Client: The target is a DUF2288 domain-containing protein from Burkholderiales: MSKLQLTATDILRSRLNQETARLPFAELFRHFAAGSVVLVADGLDLVEVAVQFSQDNKTQVAQWMESGKIARASDQDAQKWVDQAQELWAVVVSPWVLVQENKASA

The starting nanobody, numbered sequentially, is: QVQLVETGGGLVQPGGSLKLSCAASGSISSFSLVGWYRQAPGKQRELVATMLRGGATRSEDSVKGRFTISRDNAKNTVYLQMNSLKPEDTAVYYCNALLESGTGIDYWGQGTQVTVSS

Folding the sequences together gives this model.
Amino acid sequence: MSKLQLTATDILRSRLNQETARLPFAELFRHFAAGSVVLVADGLDLVEVAVQFSQDNKTQVAQWMESGKIARASDQDAQKWVDQAQELWAVVVSPWVLVQENKASA
Amino acid sequence: QVQLVETGGGLVQPGGSLKLSCAASGSISSFSLVGWYRQAPGKQRELVATMLRGGATRSEDSVKGRFTISRDNAKNTVYLQMNSLKPEDTAVYYCNALLESGTGIDYWGQGTQVTVSS
């Protein structure tokens, strides 16, 4: 692994981490209705998932989708989040909004 | 292909009530998101209330407790019950609907005027 590749990925990770915010699901209604919200399971690091989306790592993303570790948010998810007044960790990797209920520990 | 038609606007005294209706045309069974927006003279259009297909709602803070969004899927109609109306609620009210997740087709009605004045 080259030092230059690690530096570029480190910069991207830092930027996506700084862009990650906690916000009420109510702020995401239109994104959800458009099908743009992707739920990340509690066992994954949200920022690392965002890095792979940003780098267009189709293989890794497909593996996460197939194993159920990420999925488009469902109507059941949305109802739960509204019922609980849930705040979500969210980061935008256009056109997607990646969300996580509980941010994983580093 | 979907047309939205708002009705129920009008002139009402402060403290009064109105119920707005938005009838959708076309062959649809549900909307992924429905909502009401309003625009007062000289201001930008703002959210009033929205409702997801599953029934979850969001309302602007200034109308919480006074306005209630609802819908009747069998009639393809969305409602806004407005109670305890104030002069600052004066605006053109627009119906909005987003069809099917993933298609992103966004429809707007022509608007209905609500005027709250003594």

Consultant: Every structure and outcome here reflects a computed view of the interface, not a laboratory measurement.

Client: The binder's Leu52, in CDR2, rests against target Phe29 and Phe32. Does mutating Leu52 to Gln predict a stronger binder, a weaker one, or no change?

Consultant: A weaker one, with no reliable placement on the target. A polar amide probably suits those aromatic rings less well than leucine does.

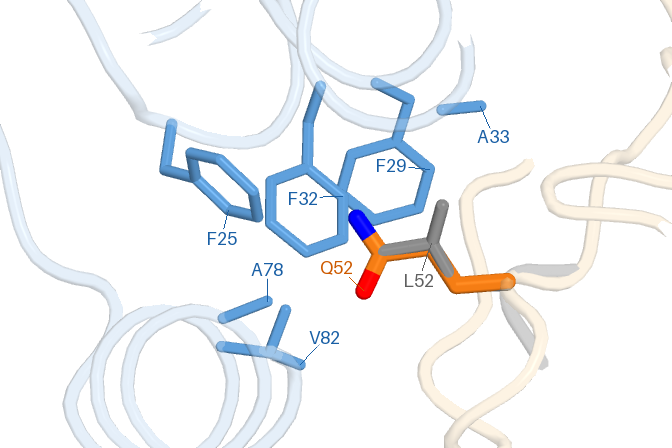
Leu52 to Gln on the earlier pose, near target Phe29 and Phe32, with the old side chain gray, the new orange and target residues blue. Throughout, dashed lines are the polar contacts of just the one model drawn; the text goes by what most predictions agree on, which may be fewer bonds.

Client: Binder Gly55 grazes target Gln79, while Arg58 touches target Phe29 and hydrogen-bonds to Ala26's backbone. Is the binder improved by combining Gly55 to Arg, Arg58 to Asn and Leu52 to Gln?

Consultant: It appears not; predicted binding worsens. The pose is uncertain, and Gln52, unfavorable alone, may explain the loss.

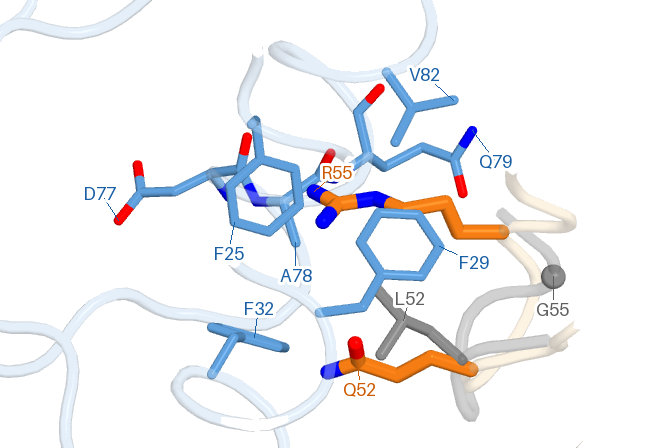
Leu52 to Gln and Gly55 to Arg on the earlier pose, near target Phe29, Phe32 and Gln79.

Client: Classify the effect on binding of Ser32 to His, Asn96 to Trp and Gly102 to Tyr. The originals hydrogen-bond to target Ala33, Arg30 and Ala34, respectively.

Consultant: Predicted binding decreases, and no clear pose emerges. Three bulky rings may crowd these close contacts, though their effects cannot be separated.

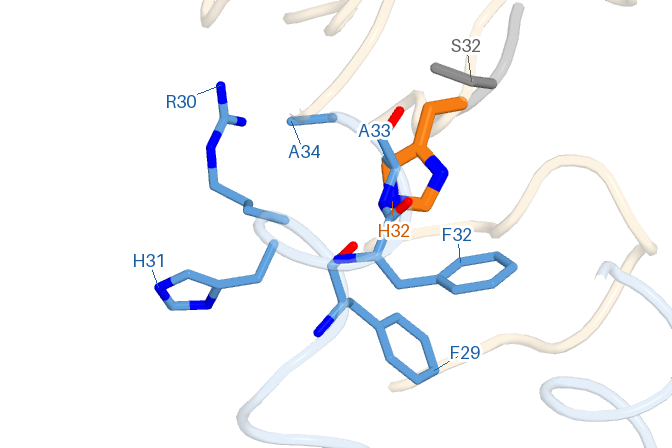
Ser32 to His on the earlier pose, near target Ala33 and Ala34.

Client: In CDR1, Ser32 touches target Ala33 and bonds to its backbone. Does Ser32 to Gly compromise recognition?

Consultant: No, predicted recognition improves, and this becomes the working design. Gly32 only brushes Ala33, but binder Leu98 gains contact with target Arg30. Removing the side chain may let the neighboring loops settle better.

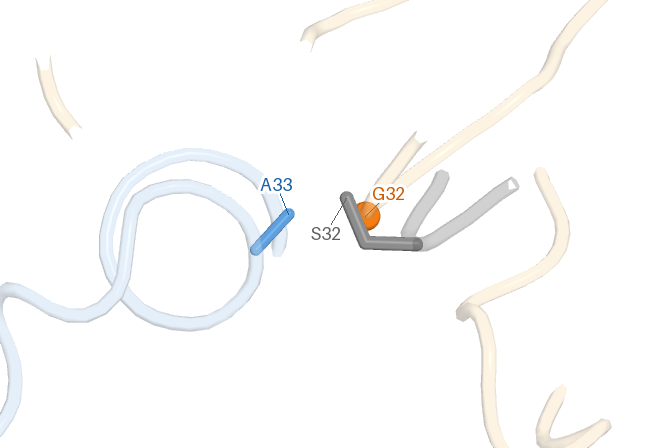
Ser32 to Gly beside target Ala33.

Client: Does Gly55 to Asp, where CDR2 skims target Gln79, hurt binding?

Consultant: Yes, it badly hurts predicted binding, leaving no dependable pose. The loop may need glycine's flexibility or small size.

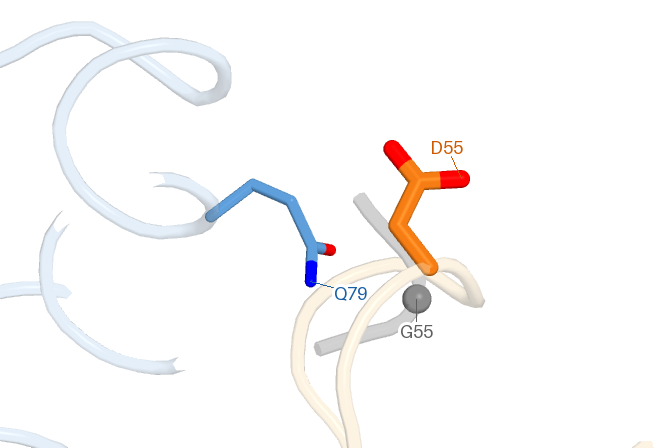
Gly55 to Asp on the earlier pose, near target Gln79.

Client: Binder Arg53 forms a salt bridge with target Asp75. With Arg53 to Pro, would the complex be more or less stable?

Consultant: Much less stable in the prediction, with no settled pose. Proline removes the positive charge and restricts the backbone, and either could undermine CDR2.

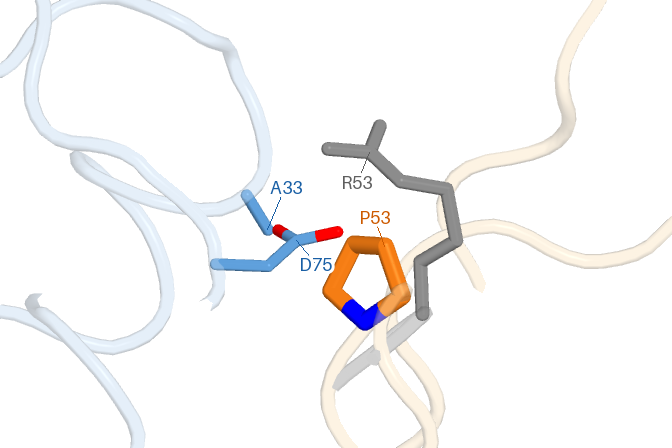
Arg53 to Pro on the earlier pose, near target Ala33 and Asp75.

Client: In the working design, Leu52 touches target Phe25, Phe29 and Phe32. Is Leu52 to Trp stronger, weaker or no different?

Consultant: No real change is predicted, so leucine stays. However, the binder sits differently, with Trp52 against target Leu39, Val40 and Ala41. That suggests the large ring does not fit the original site.

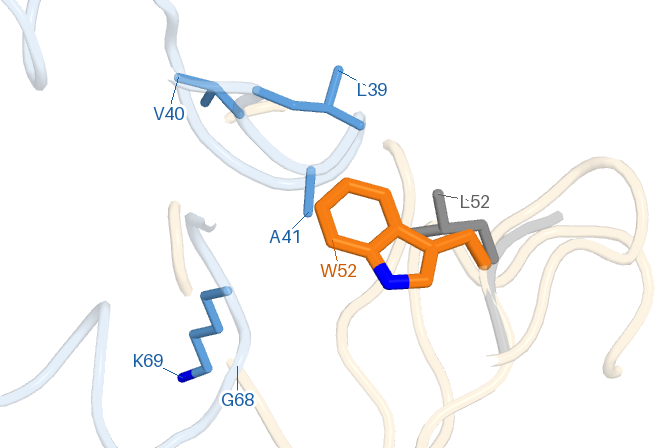
Leu52 to Trp near target Leu39, Val40 and Ala41, with the old binder overlaid on the new pose.

Client: Binder Thr50 and Thr57 lightly touch target Phe29, and Thr57 also grazes target Val82. Is the binder improved by Thr50 to Ile and Thr57 to Tyr alongside Leu52 to Trp?

Consultant: It appears not; predicted binding worsens sharply, with no trustworthy pose. Three enlarged side chains may overfill the CDR2 face.

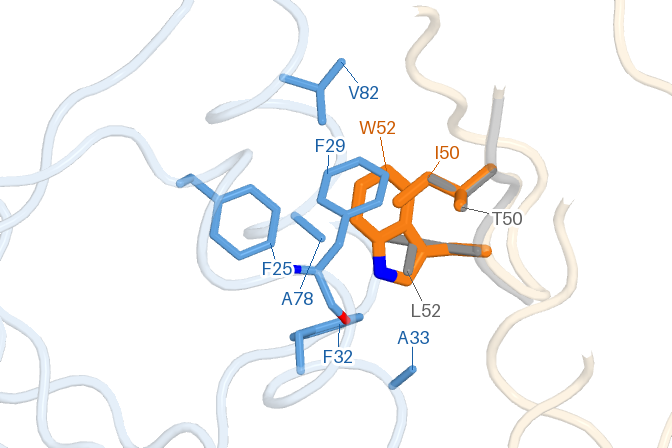
Leu52 to Trp and Thr50 to Ile on the earlier pose, near target Phe25, Phe29 and Phe32.

Client: Classify Ala56 to Glu, Arg58 to Val and Asn96 to Trp together. On the target, the alanine meets Gln79 and Val82, the arginine Ala26 and Phe29, and the asparagine Arg30.

Consultant: Expected binding is greatly decreased, and placement is unresolved. Lost hydrogen bonds or a charge in a tight space could each contribute.

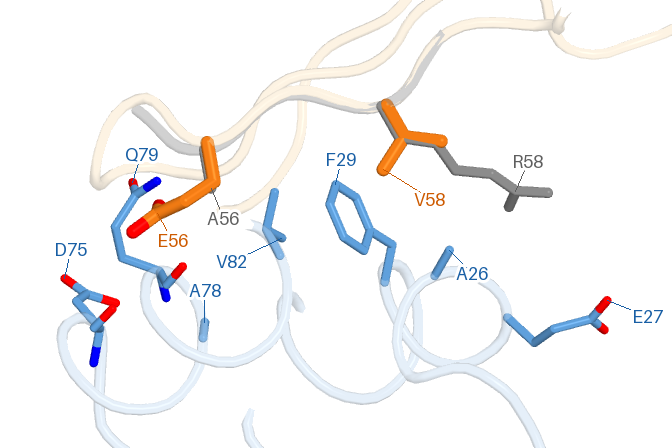
Ala56 to Glu and Arg58 to Val on the earlier pose, near target Ala26, Phe29, Gln79 and Val82.

Client: Does Ala56 to Thr alone, against target Gln79 and Val82, compromise recognition?

Consultant: Yes, modelled recognition is severely compromised, and no convincing pose remains. The space seems too tight for even a small branched side chain.

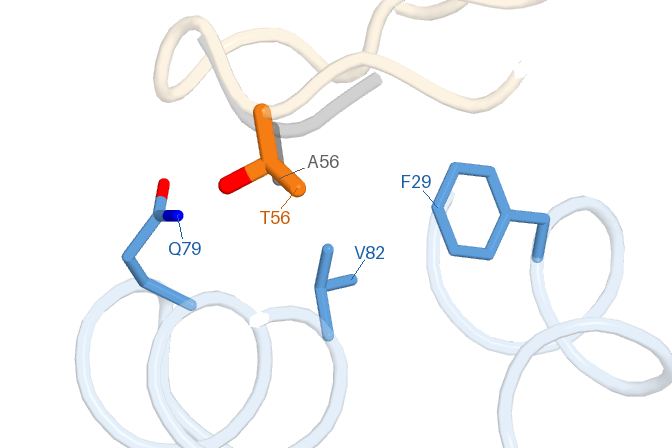
Ala56 to Thr on the earlier pose, near target Phe29, Gln79 and Val82.

Client: Binder Arg58 lies against target Ala26 and Phe29, bonding to Ala26's backbone. Does Arg58 to Gln hurt binding?

Consultant: No, it greatly helps predicted binding and joins the working design. Gln58 keeps the hydrogen bond and the Phe29 contact, while binder Leu52 gains target Ala33. Glutamine plausibly supplies the same bond with less bulk and no positive charge near target Arg30.

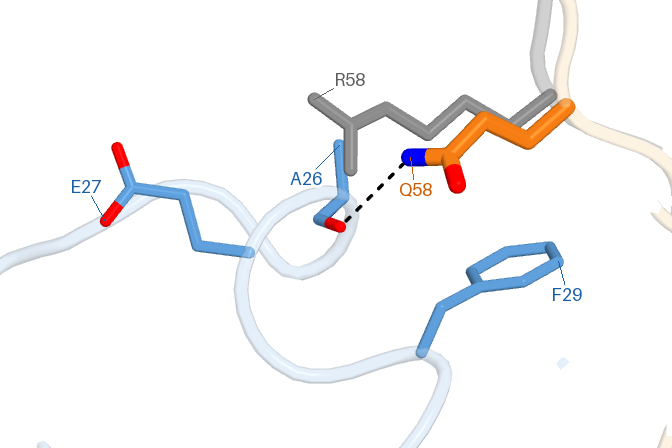
Arg58 to Gln beside target Ala26, Glu27 and Phe29.

Client: Leu99 in CDR3 hardly reaches target Ala33 and Ala34. Would Leu99 to Met make the complex more or less stable?

Consultant: About equally stable, by prediction, so leucine stays. Methionine's contact is just as faint, which probably explains the tolerance.

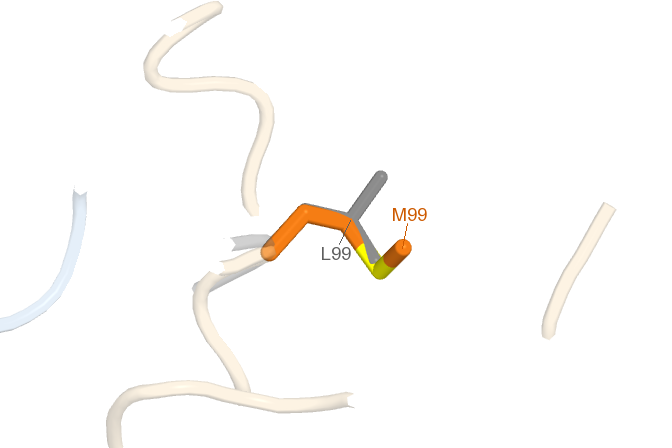
Leu99 to Met, with no target residue close enough to draw.

Client: Binder Phe31 and Val34 have no steady target contact, and Gly104 brushes target Ala34. Sort Phe31 to Leu, Val34 to Met and Gly104 to Leu together: stronger, weaker or unchanged?

Consultant: Stronger in the prediction, and all three enter the working design. Leu104 lies against target Arg30 and His31, and binder Ser101 gains a backbone hydrogen bond with target Ala34. Binder Tyr37 and Asn96 lose their bonds to Arg30. The new CDR3 contacts may outweigh those losses, although the two CDR1 mutations could also help indirectly.

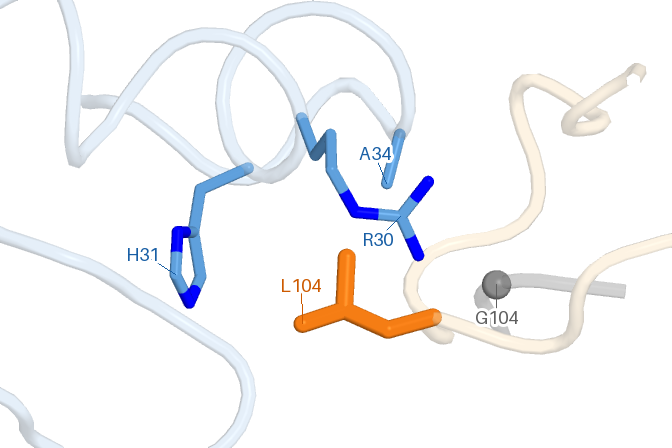
Gly104 to Leu beside target Arg30, His31 and Ala34.

Client: Is the binder improved by Leu99 to Phe, Glu100 to Tyr and Ser101 to Arg? The leucine and glutamate skim the target around Ala33 and Ala34, and the serine makes that backbone bond.

Consultant: It appears not; predicted binding falls steeply, without a reliable pose. Three consecutive large residues may distort CDR3 where its backbone meets the target.

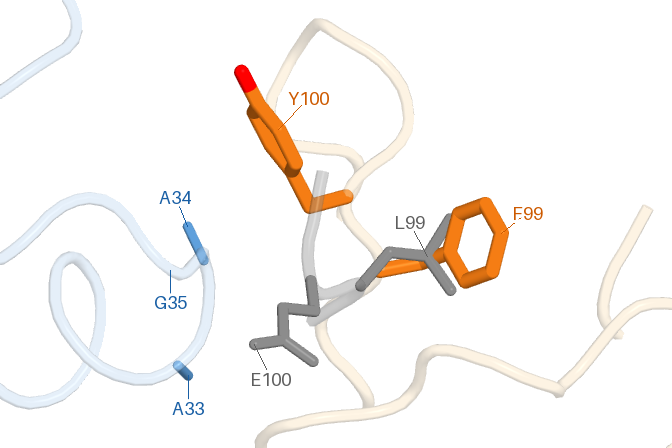
Glu100 to Tyr and Leu99 to Phe near target Ala33, Ala34 and Gly35.

Client: Classify Gly32 to Asn, Gly54 to Glu and Glu100 to Asp. The originals graze the target at Ala33, Asp75 and Ala33 through Gly35, respectively.

Consultant: Computed binding is greatly decreased. Asn32 bonds to Ala33's backbone, binder Tyr37 regains its bond to target Arg30, and Asp100 remains peripheral. But Glu54 presses against the similarly charged Asp75. Repulsion is a likely contributor, as is filling position 32.

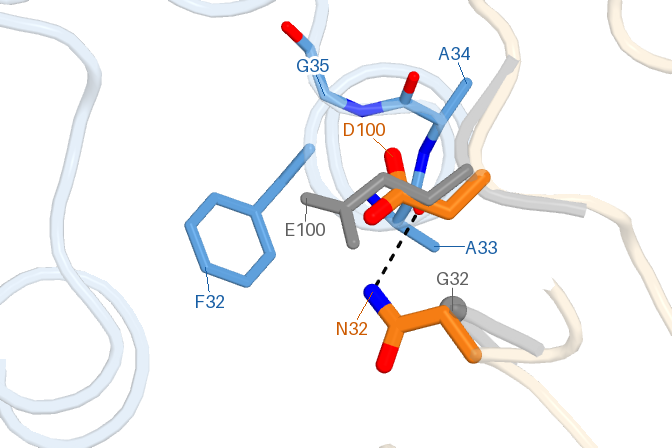
Glu100 to Asp and Gly32 to Asn near target Ala33, Ala34 and Gly35.

Client: Does Gly32 to Leu alone, at that light contact with target Ala33, hurt binding?

Consultant: Yes, predicted binding suffers heavily. Leu32 meets Ala33 and some packing is added elsewhere, but binder Ser101 and Gly102 lose their backbone bonds to target Ala34, and binder Leu33 loses target Phe29. A side chain here seems to wedge CDR3 out of position.

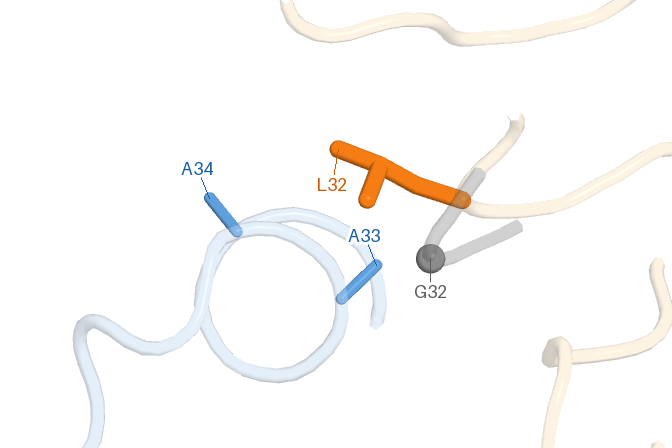
Gly32 to Leu beside target Ala33 and Ala34.

Client: Binder Gln58 bonds to the target's Ala26 backbone and touches its Phe29. Would Gln58 to Tyr leave the complex more or less stable?

Consultant: Far less stable, as modelled. Tyr58 contacts target Phe29 and Arg30 but lacks the hydrogen bond, which aromatic packing apparently cannot replace.

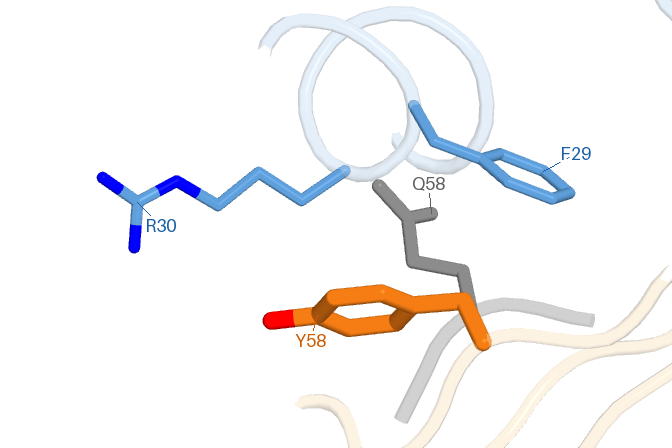
Gln58 to Tyr near target Phe29 and Arg30, with the old binder overlaid on the new pose.

Client: From those same contacts, is reverting Gln58 to Arg stronger, weaker or no different?

Consultant: Much weaker in the prediction. The pose shifts, Arg58 touches Phe29 without bonding to Ala26, and binder Leu33 loses target Arg30. Arginine also trails glutamine when it does make that bond, so its size or charge is probably the trouble.

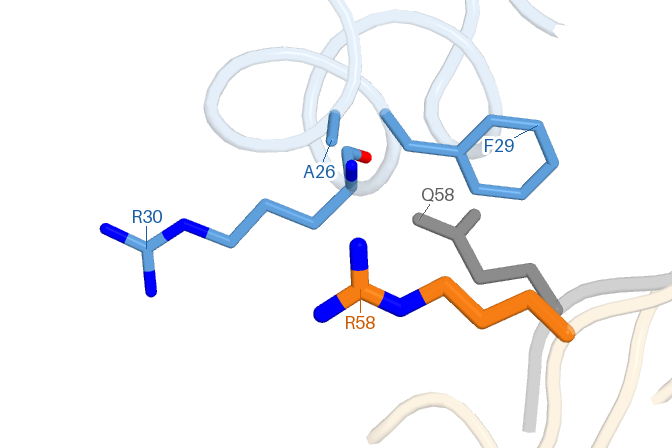
Gln58 to Arg near target Ala26, Phe29 and Arg30, with the old binder overlaid on the new pose.

Client: Binder Leu99 still only skims target Ala33 and Ala34. Is the current working design improved by Leu99 to Met?

Consultant: It appears not; predicted binding is about the same, and leucine stays. Met99 is equally peripheral. Binder Leu33 loses its contact with target Arg30, apparently at little cost.

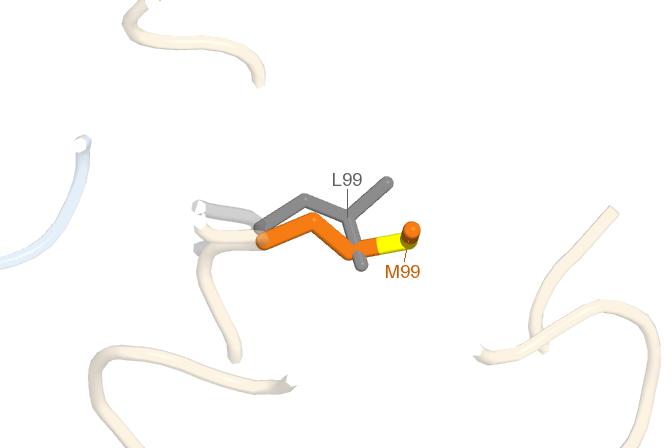
Leu99 to Met, with no target residue within drawing range.

Client: Which design is best overall?

Consultant: The one carrying Phe31 to Leu, Ser32 to Gly, Val34 to Met, Arg58 to Gln and Gly104 to Leu. Its interface is confidently modelled, and it is predicted to bind far better than the start: QVQLVETGGGLVQPGGSLKLSCAASGSISSLGLMGWYRQAPGKQRELVATMLRGGATQSEDSVKGRFTISRDNAKNTVYLQMNSLKPEDTAVYYCNALLESGTLIDYWGQGTQVTVSS

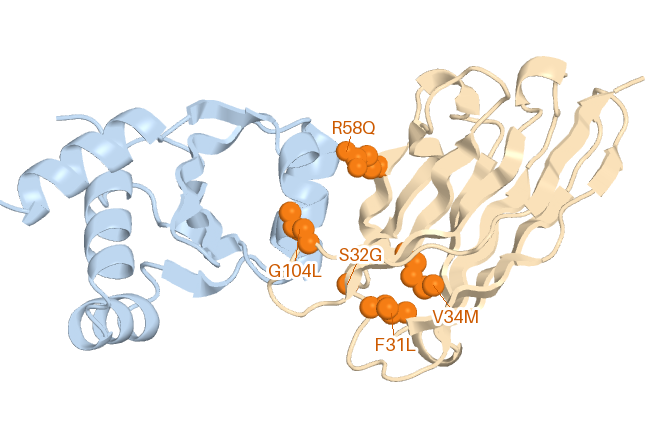
The final complex, with the target pale blue, the binder pale orange and side chains that differ from the start as orange spheres.

Client: What does this target want from a binder?

Consultant: The predictions favor leucines at binder positions 33, 52, 98 and 104, covering the target helix from Phe29 to Ala34, though only Leu52 is examined alone. They favor glutamine at 58, a neutral hydrogen-bond donor for the target's Ala26 backbone. In the best model, binder Ser101 and Gly102 bond backbone to backbone with target Ala34, and binder Asp106 forms a salt bridge with target Arg30.

They also favor keeping the binder small at Gly32, Gly55 and Ala56, and retaining Arg53 over proline. They disfavor polar glutamine at 52 and arginine or tyrosine at 58. With less certainty, since these come only in combinations, they disfavor an acid beside target Asp75 and clusters of bulky residues in CDR2 or CDR3.